# Binder mutations at a strand-built face of an ATP synthase epsilon chain

The target is the epsilon chain of ATP synthase from a member of the Hyphomicrobiaceae, and the binder is a 63-residue helical miniprotein. The site poses a mixed chemical problem. Strands and loops present exposed hydrophobic side chains, but acidic and basic groups sit close beside them. A binder has to cover the greasy surface while giving each charge a suitable neighbour.

Target sequence: MAEFSFELVSPERVLMSESVEHVVLPGSEGLLGVLSGHSPAVVTLKPGVISVLSGSTVKRKIYVRGGFAEINPETVTVLAEHAVDTEAADKDAISSELSVAEEDLADASDDDARYIAQSAIDALKSL

Starting binder sequence: MEEELEELIKKLLDEVDERMKRAAKKILDAAKEAGDDELYRRMVRFGIRIARKMLEEQERRNQ

The predicted pose of the binder on its target:
């Protein structure tokens, strides 16, 4: 399968810069699968998991909370507001993220805030 | 709001900060080219939040 350049940067210094075959992004309007040759787009990310795949195998998962992605035929660039590399994170780190998300849900005052918080909870529980 | 983002960016000195600046600029330029004013404004607000976080991290490392 053809590869494209995938770059991810974040303030926590969770970083990727690799050639990859396939990524799935948690777009605000739904999961977005990206392969080489994808038409140009800019998308907003909701809380969720970025999955890097080789064939049908998920090779890497990065939890993100907020961000944007620029998609071009040969590159994808993600600027994440908050990112956790699930390979590097221990159980306590994931549990802490889940506690924050559950707290956000409890504190949510409108439907958008509840949707965002629930999206984070769902993503973290999927790990 | 754009002026605030530019001011914050000038204070960032770290090499990783340069990658973040380039990524933000690429995405802002793409949003502007698409003509989506609401997306562009959301990205500027986002950029300000990110720049503040990066300055906090820079200050932590300089101590």

On the target, Phe68, Leu79, Val42 and Val9 offer hydrophobic surface, and Pro11 adds a nonpolar patch on a loop. Arg13 is basic, while Glu7, Glu12, Glu70 and Glu81 are acidic. The starting binder lays two helices across this face. Its Ile27, Leu39, Met43 and Phe46 pack against target Phe68, its Arg49 pairs with target Glu81, and its Asp14 pairs with target Arg13.

Every structure and every binding outcome here is computed; no laboratory affinity measurement supports any of them.

## 1. V16Q/M20V

Both mutations lie on the binder's second helix. In the starting design, the baseline here, Val16 packs on target Arg13 and Leu15, and Met20 packs on target Val9, Ser10, Pro11 and Leu79.

In essence, V16Q/M20V is predicted to push binding upward, and the mutant becomes the baseline. Gln16 shows no steady target contact and Val20 keeps only Val9, while Phe46 gains packing on target Gly66 and Arg49 on Glu81. The direct contacts shrink, so they don't explain the gain, and the two mutations can't be separated.

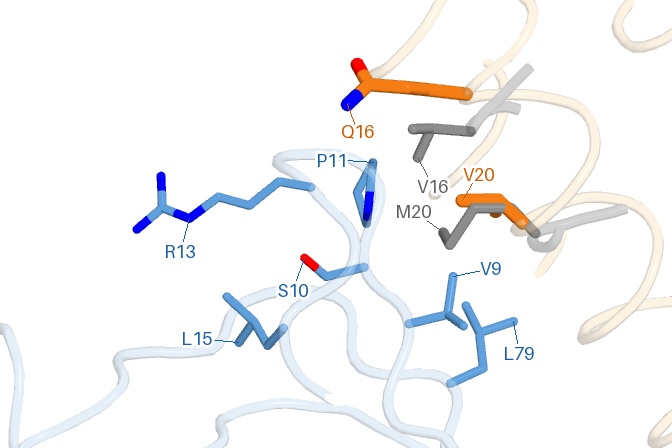
V16Q and M20V, old side chains gray and new ones orange, with target residues Val9, Ser10, Pro11, Arg13, Leu15 and Leu79 in blue. Dashes in these pictures mark polar contacts in a single prediction; some don't hold up in repeat predictions, and the text doesn't count them.

## 2. E33K/K53I

Glu33, on helix 2, has no steady target contact. Lys53, on helix 3, packs on target Pro11, pairs with Glu12 and hydrogen-bonds through its side chain to the backbone of Glu81.

The E33K/K53I mutant should bind the target much less tightly than the baseline, by this prediction, so the baseline stands. No dependable bound arrangement emerges, so no new contacts can be read. Isoleucine has no charge to offer Glu12, a plausible part of the loss, though E33K may contribute.

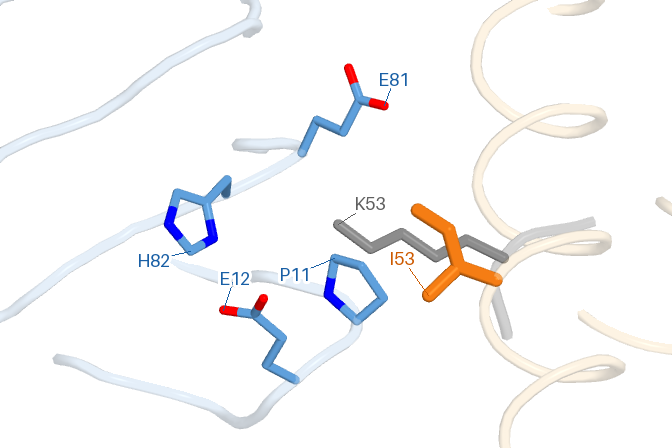
K53I laid onto the earlier design's pose, with target residues Pro11, Glu12, Glu81 and His82.

## 3. M54L

Met54 sits on helix 3, where it packs against target Pro11. The mutation exchanges one hydrophobic side chain for another, branched one.

I'd call M54L a clear loser for binding the target, as modelled, and it is not carried forward. The prediction settles on no reliable pose, so the fate of the Pro11 contact is unknown. Hydrophobicity is retained, which suggests that side-chain shape matters here, but the contacts alone don't explain so large a drop.

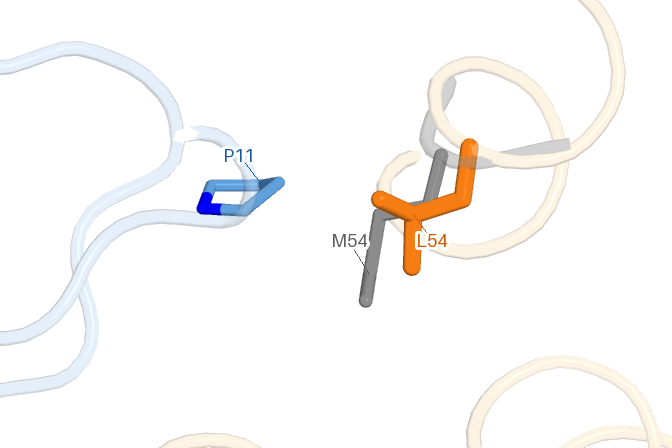
M54L on helix 3, with target residue Pro11.

## 4. I27R/F46Y

Ile27, on helix 2, packs on target Phe68. Phe46, on helix 3, is more deeply engaged, packing on target Gly66, Gly67, Phe68, Leu79, Ala80 and Glu81.

On this prediction, I27R/F46Y would make binding far weaker, and the baseline is kept. The mutant has no trustworthy pose to inspect. Arginine brings a positive charge and tyrosine a hydroxyl group to a largely hydrophobic area, and either could be costly; the pair doesn't show which matters more.

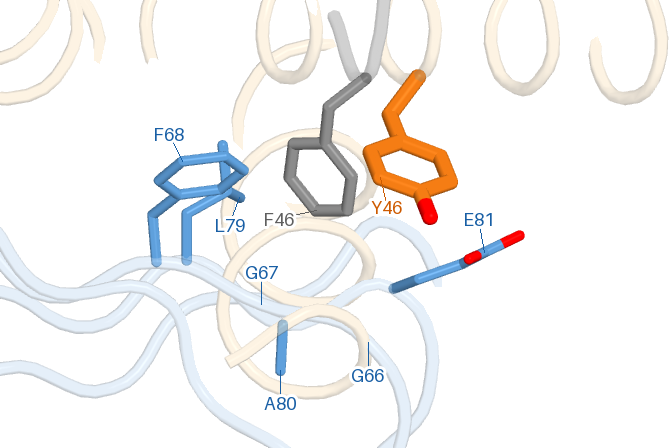
F46Y laid onto the earlier design's pose, with target residues Gly66, Gly67, Phe68, Leu79, Ala80 and Glu81.

## 5. A24M

Ala24 lies on helix 2 and only grazes target Leu79. Methionine puts a longer, flexible hydrophobic side chain at the same position.

Adding A24M to the binder should make binding tighter, according to the model, and the mutant becomes the new baseline. Met24 now packs properly on Leu79, and Asp17 elsewhere on the helix gains a salt bridge with target Arg13. The likely reason is greater hydrophobic contact with Leu79, as this mutation is tested alone.

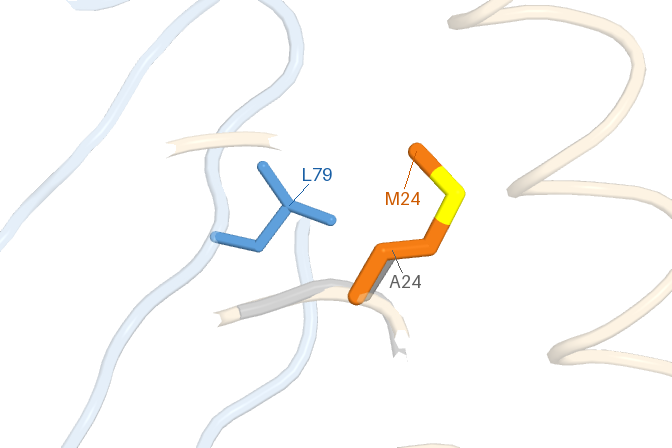
A24M on helix 2, with target residue Leu79.

## 6. R49E

Arg49, on helix 3, packs on target Glu81 and forms a salt bridge with it. The mutation reverses the binder's charge at this point.

Swap in R49E and the binder ends up a weaker binder, the model predicts, so the baseline is unchanged. Glu49 now sits near Glu81 with the same negative charge, while Lys53 gains packing on Glu81. The natural inference is that an attraction has become a repulsion, which the added lysine contact doesn't offset.

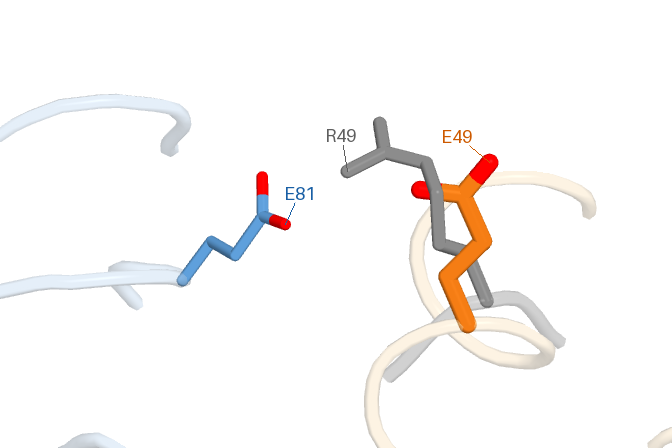
R49E on helix 3, with target residue Glu81.

## 7. R42F/R49T

Both positions are on helix 3. Arg42 only brushes target Thr44 and Phe68, whereas Arg49 packs on target Glu81 and forms a salt bridge with it.

In short, R42F/R49T is predicted to push binding sharply downward, and it is set aside. No convincing pose is available for comparison. Threonine can't supply the positive charge that pairs with Glu81, which probably hurts, but the contribution of R42F remains unresolved.

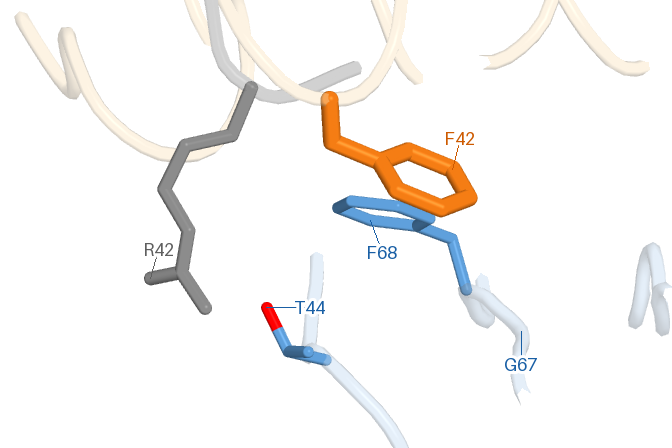
R42F laid onto the earlier design's pose, with target residues Thr44, Gly67 and Phe68.

## 8. D17E

Asp17 is on helix 2, where it forms a salt bridge with target Arg13. Glutamate keeps the negative charge but places it on a longer side chain.

The D17E mutant should bind the target less tightly than the baseline, as computed, so the baseline stays. Glu17 has no steady target contact, although Gln16 gains a side-chain hydrogen bond to the backbone of Ser10. Loss of the Arg13 pairing may contribute, but this one result doesn't prove that the pairing is essential.

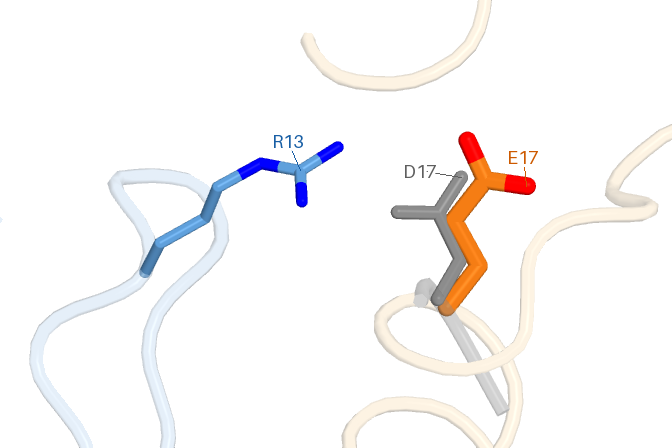
D17E on helix 2, with target residue Arg13.

## 9. R42E

Arg42, on helix 3, makes only slight contact with target Thr44 and Phe68. This mutation reverses its charge without altering any other position.

I'd call R42E neutral for binding the target, on the computed ranking, and the baseline is retained. Glu42 brushes the same two residues just as lightly. Neither Thr44 nor Phe68 carries a charge, so it is reasonable that the sign of the charge here makes little difference.

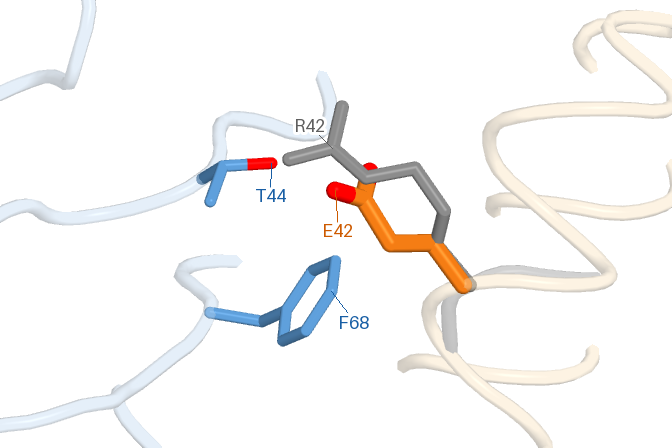
R42E on helix 3, with target residues Thr44 and Phe68.

## 10. Q16F/R19Q/A31V/R49Y

On helix 2, Gln16 hydrogen-bonds to and packs on target Arg13, Arg19 lightly touches Glu7, Val9, Leu15 and Ser17, and Ala31 grazes Val42. On helix 3, Arg49 packs on and pairs with target Glu81.

On this prediction, Q16F/R19Q/A31V/R49Y would make binding much weaker, so it goes no further. Phe16 finds no steady contact, Gln19 packs on Val14, Val31 packs on Val42, and Tyr49 keeps packing and a hydrogen bond at Glu81. The Asp17 pairing with Arg13 disappears, as do Phe46 packing on Gly66 and Ile50 packing on Glu81. Lost charge pairing is a likely factor, but no single mutation can be blamed.

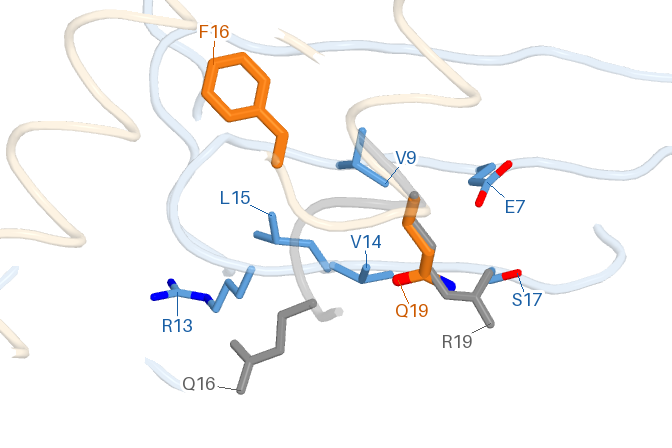
Q16F and R19Q on helix 2, with target residues Glu7, Val9, Arg13, Val14, Leu15 and Ser17.

## 11. D17W/K26G

Both mutations are on helix 2. Asp17 forms a salt bridge with target Arg13, and Lys26 hydrogen-bonds to target Thr77.

Adding D17W/K26G to the binder should make binding much weaker, by the model's estimate, and the baseline remains. Trp17 makes no steady contact and Gly26 merely grazes Glu70, though Met43 gains packing on Val42 and Lys53 on Pro11. Two polar interactions are gone, a probable cost whose shares can't be divided.

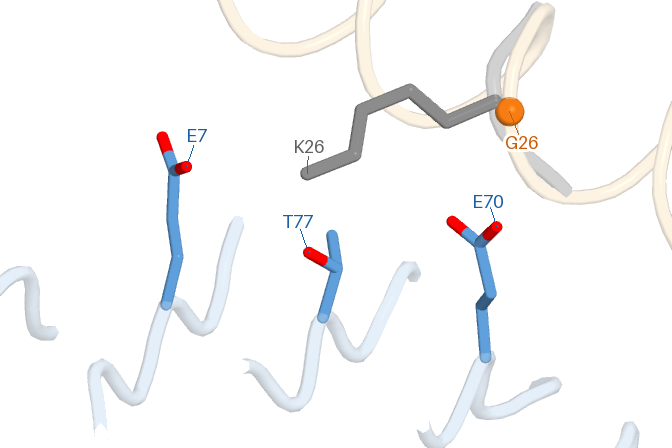
K26G on helix 2, with target residues Glu7, Glu70 and Thr77.

## 12. A23N

Ala23, on helix 2, lightly touches target Val9 and Thr77. Asparagine is larger and polar.

Swap in A23N and the binder ends up a far weaker binder, as predicted, so the mutation is rejected. The whole pose changes, with Asn23 now packing on target Phe68. A polar side chain is a poor partner for that aromatic surface, but the shift in pose makes any local explanation tentative.

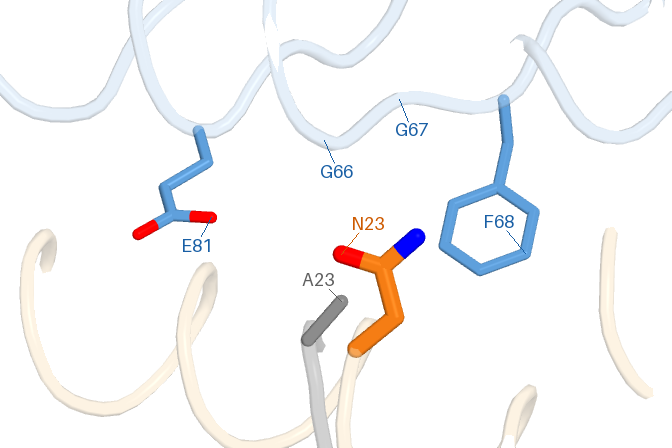
A23N, with the old binder laid onto the new pose, and target residues Gly66, Gly67, Phe68 and Glu81.

## 13. M54R

Met54 packs on target Pro11 from helix 3. Here the flexible hydrophobic side chain gives way to a long, positively charged one.

In essence, M54R is predicted to push binding strongly downward, and the baseline holds. Arg54 hydrogen-bonds to the backbone of Pro11, and Arg19 gains packing on Val14, but Gln16 loses its packing on Arg13 and Asp17 its salt bridge there. Replacing nonpolar contact at Pro11 with a charged group is a likely cost.

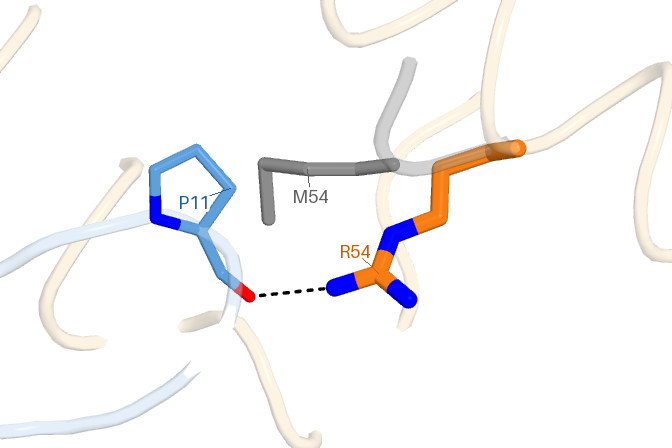
M54R on helix 3, with target residue Pro11.

## 14. Q16V/V20I

On helix 2, Gln16 hydrogen-bonds to and packs on target Arg13, while Val20 packs on target Val9 and Ser10.

The Q16V/V20I mutant should bind the target far less tightly than the baseline, in the model's view, and is dropped. Val16 has no steady contact, Ile20 keeps both of its predecessor's contacts, and Lys26 loses its hydrogen bond to Thr77. Valine can't replace glutamine's polar interaction with Arg13, a plausible but unisolated reason.

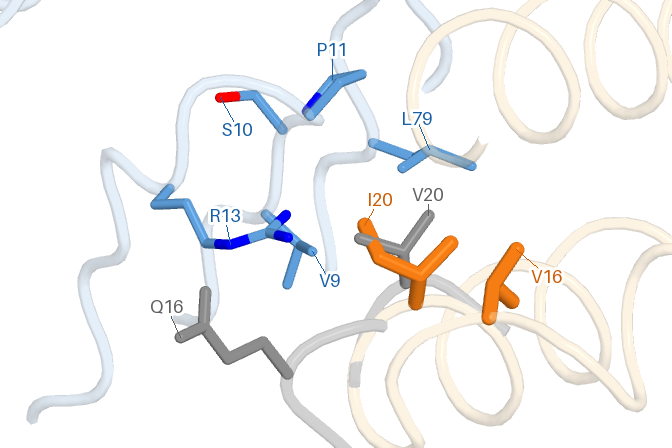
Q16V and V20I on helix 2, with target residues Val9, Ser10, Pro11, Arg13 and Leu79.

## 15. M43A

Met43, on helix 3, packs on target Phe68. Alanine retains a nonpolar surface but is much smaller.

I'd call M43A a winner for binding the target, as predicted, and it becomes the baseline. Ala43 still packs on Phe68. Lys53 gains packing on Pro11 and Glu12, and Lys26 trades its hydrogen bond to Thr77 for packing, while Ala30 loses Glu70 and Phe46 loses Glu81. A small nonpolar side chain seems sufficient at this position.

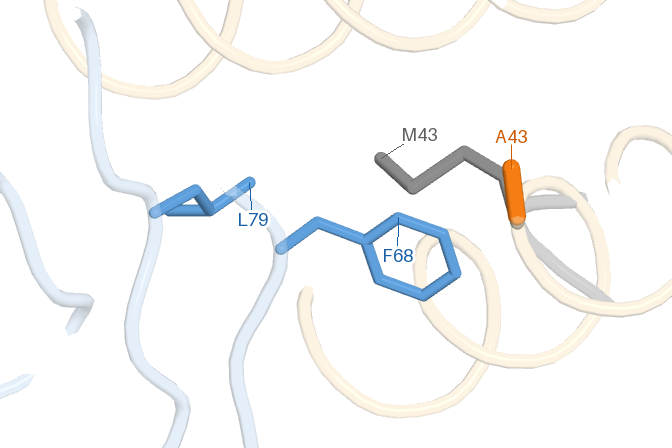
M43A on helix 3, with target residues Phe68 and Leu79.

## 16. D17R/D29N/R42E/E57I

On helix 2, Asp17 pairs with target Arg13 and Asp29 has no steady contact. On helix 3, Arg42 packs on target Thr44, while Glu57 has no steady contact.

On this prediction, D17R/D29N/R42E/E57I would make binding stronger, and all four mutations enter the baseline. Arg17 and Asn29 make no steady contact, and Glu42 only brushes Thr44 and Phe68. Ile57 packs on Pro11 and Glu12, while Gln16 gains hydrogen bonds to the backbones of Ser10 and Arg13. Lys53 loses its Glu12 contacts. New nonpolar contact at Pro11 may help, but the credit belongs to the set.

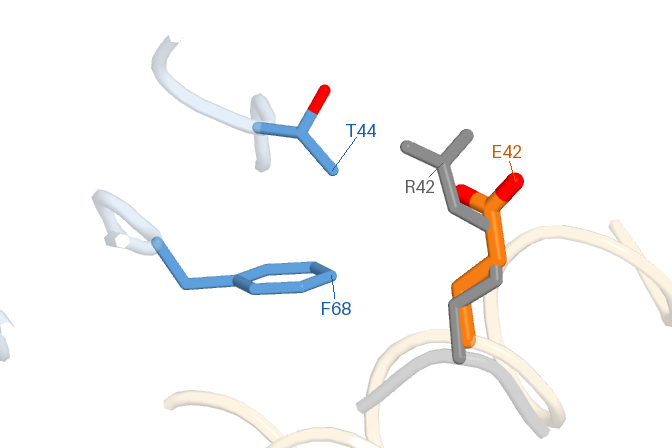
R42E on helix 3, with target residues Thr44 and Phe68.

## 17. L39I

Leu39, on helix 3, packs on target Val42 and Phe68. Isoleucine is equally hydrophobic but branches differently.

Adding L39I to the binder should make binding no different, the model suggests, so the baseline is left as it is. Ile39 keeps Phe68 but loses its packing on Val42. Preserved hydrophobic contact with Phe68 probably accounts for the near-equal result.

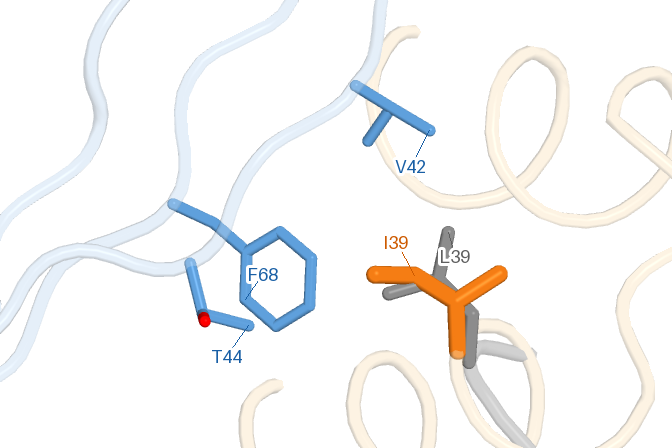
L39I on helix 3, with target residues Val42, Thr44 and Phe68.

## 18. G47A/K53I

Both positions are on helix 3. Gly47 has no steady target contact, while Lys53 packs on target Pro11 and hydrogen-bonds through its side chain to the backbone of Glu81.

Swap in G47A/K53I and the binder ends up a far weaker binder, by prediction, leaving the baseline in place. The model offers no dependable pose. Isoleucine can't make lysine's side-chain hydrogen bond, a reasonable partial explanation, but G47A may also matter.

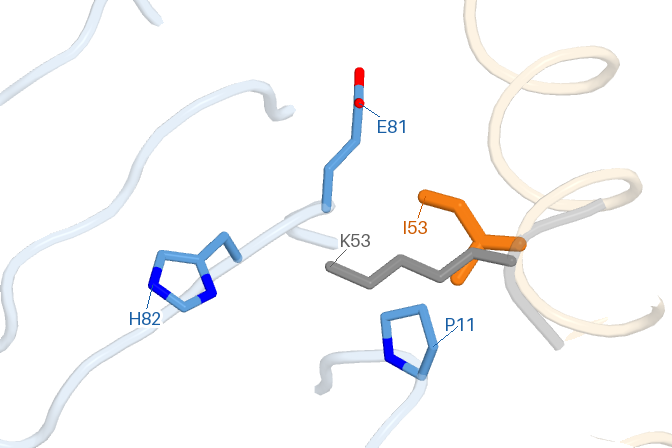
K53I laid onto the earlier design's pose, with target residues Pro11, Glu81 and His82.

## 19. Q16E/I27M/L39A/E42D

Gln16 hydrogen-bonds to the backbones of target Ser10 and Arg13 and packs on Glu12 and Arg13. Ile27 packs on target Phe68 and Leu79, Leu39 on Val42 and Phe68, and Glu42 only brushes Thr44 and Phe68.

In short, Q16E/I27M/L39A/E42D is predicted to push binding sharply downward, so the baseline is unchanged. No pose is reliable enough to show new contacts. L39A removes hydrophobic bulk, and Q16E puts a negative charge near Glu12; both are possible costs, but the four effects remain entangled.

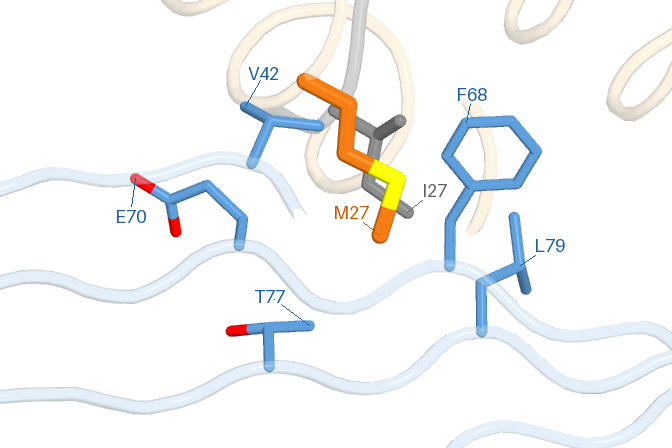
I27M on helix 2, with target residues Val42, Phe68, Glu70, Thr77 and Leu79.

## The resulting design

The best design is the D17R/D29N/R42E/E57I mutant, which also carries V16Q, M20V, A24M and M43A. It is predicted to bind far better than the starting design, with a confidently modelled interface.

Final binder sequence: MEEELEELIKKLLDEQRERVKRAMKKILNAAKEAGDDELYREAVRFGIRIARKMLEIQERRNQ

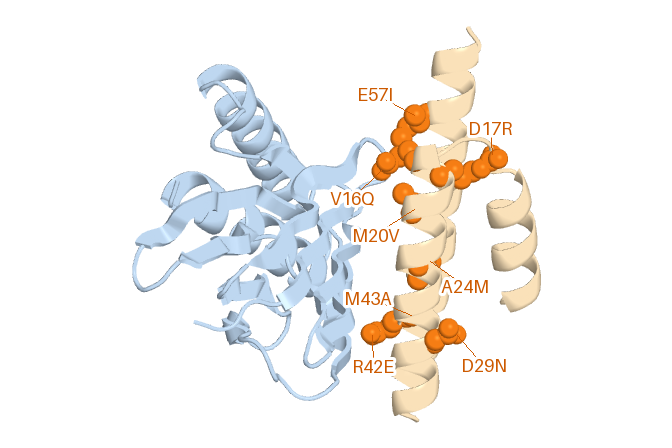
The whole final complex, target pale blue and binder pale orange, with side chains that differ from the start as orange spheres.

## What this target wants from a binder

The predictions favor a nonpolar centre facing target Phe68, Leu79 and Val42. Binder Ile27, Leu39 and Phe46 supply it, with Met24 extending the contact to Leu79. Leucine and isoleucine look interchangeable at 39, while alanine is enough at 43. Polar replacements in this region are best avoided: A23N fares badly alone, and I27R and F46Y fare badly together.

Around the centre, charge needs matching. Arg49 suits target Glu81; glutamate there is predicted to weaken binding, and the threonine and tyrosine versions fail in combinations. Lys53 also appears valuable beside Pro11 and Glu81, although both K53I tests include another mutation. Near Pro11, Met54 is the best choice tried, since both leucine and arginine do much worse alone. Ile57 may add useful nonpolar contact, but it arrives with three companions.

Gln16 provides polar contact near target Ser10 and Arg13, and phenylalanine, valine and glutamate there all appear only in losing combinations. Position 17 is less settled: D17E is worse alone, yet D17R belongs to a successful set, so a salt bridge to Arg13 isn't indispensable. Position 42 tolerates either charge, as its neutral single mutation shows. The broad advice is to keep the centre hydrophobic, oppose Glu81 with a positive charge, and treat lessons from combined mutations as provisional.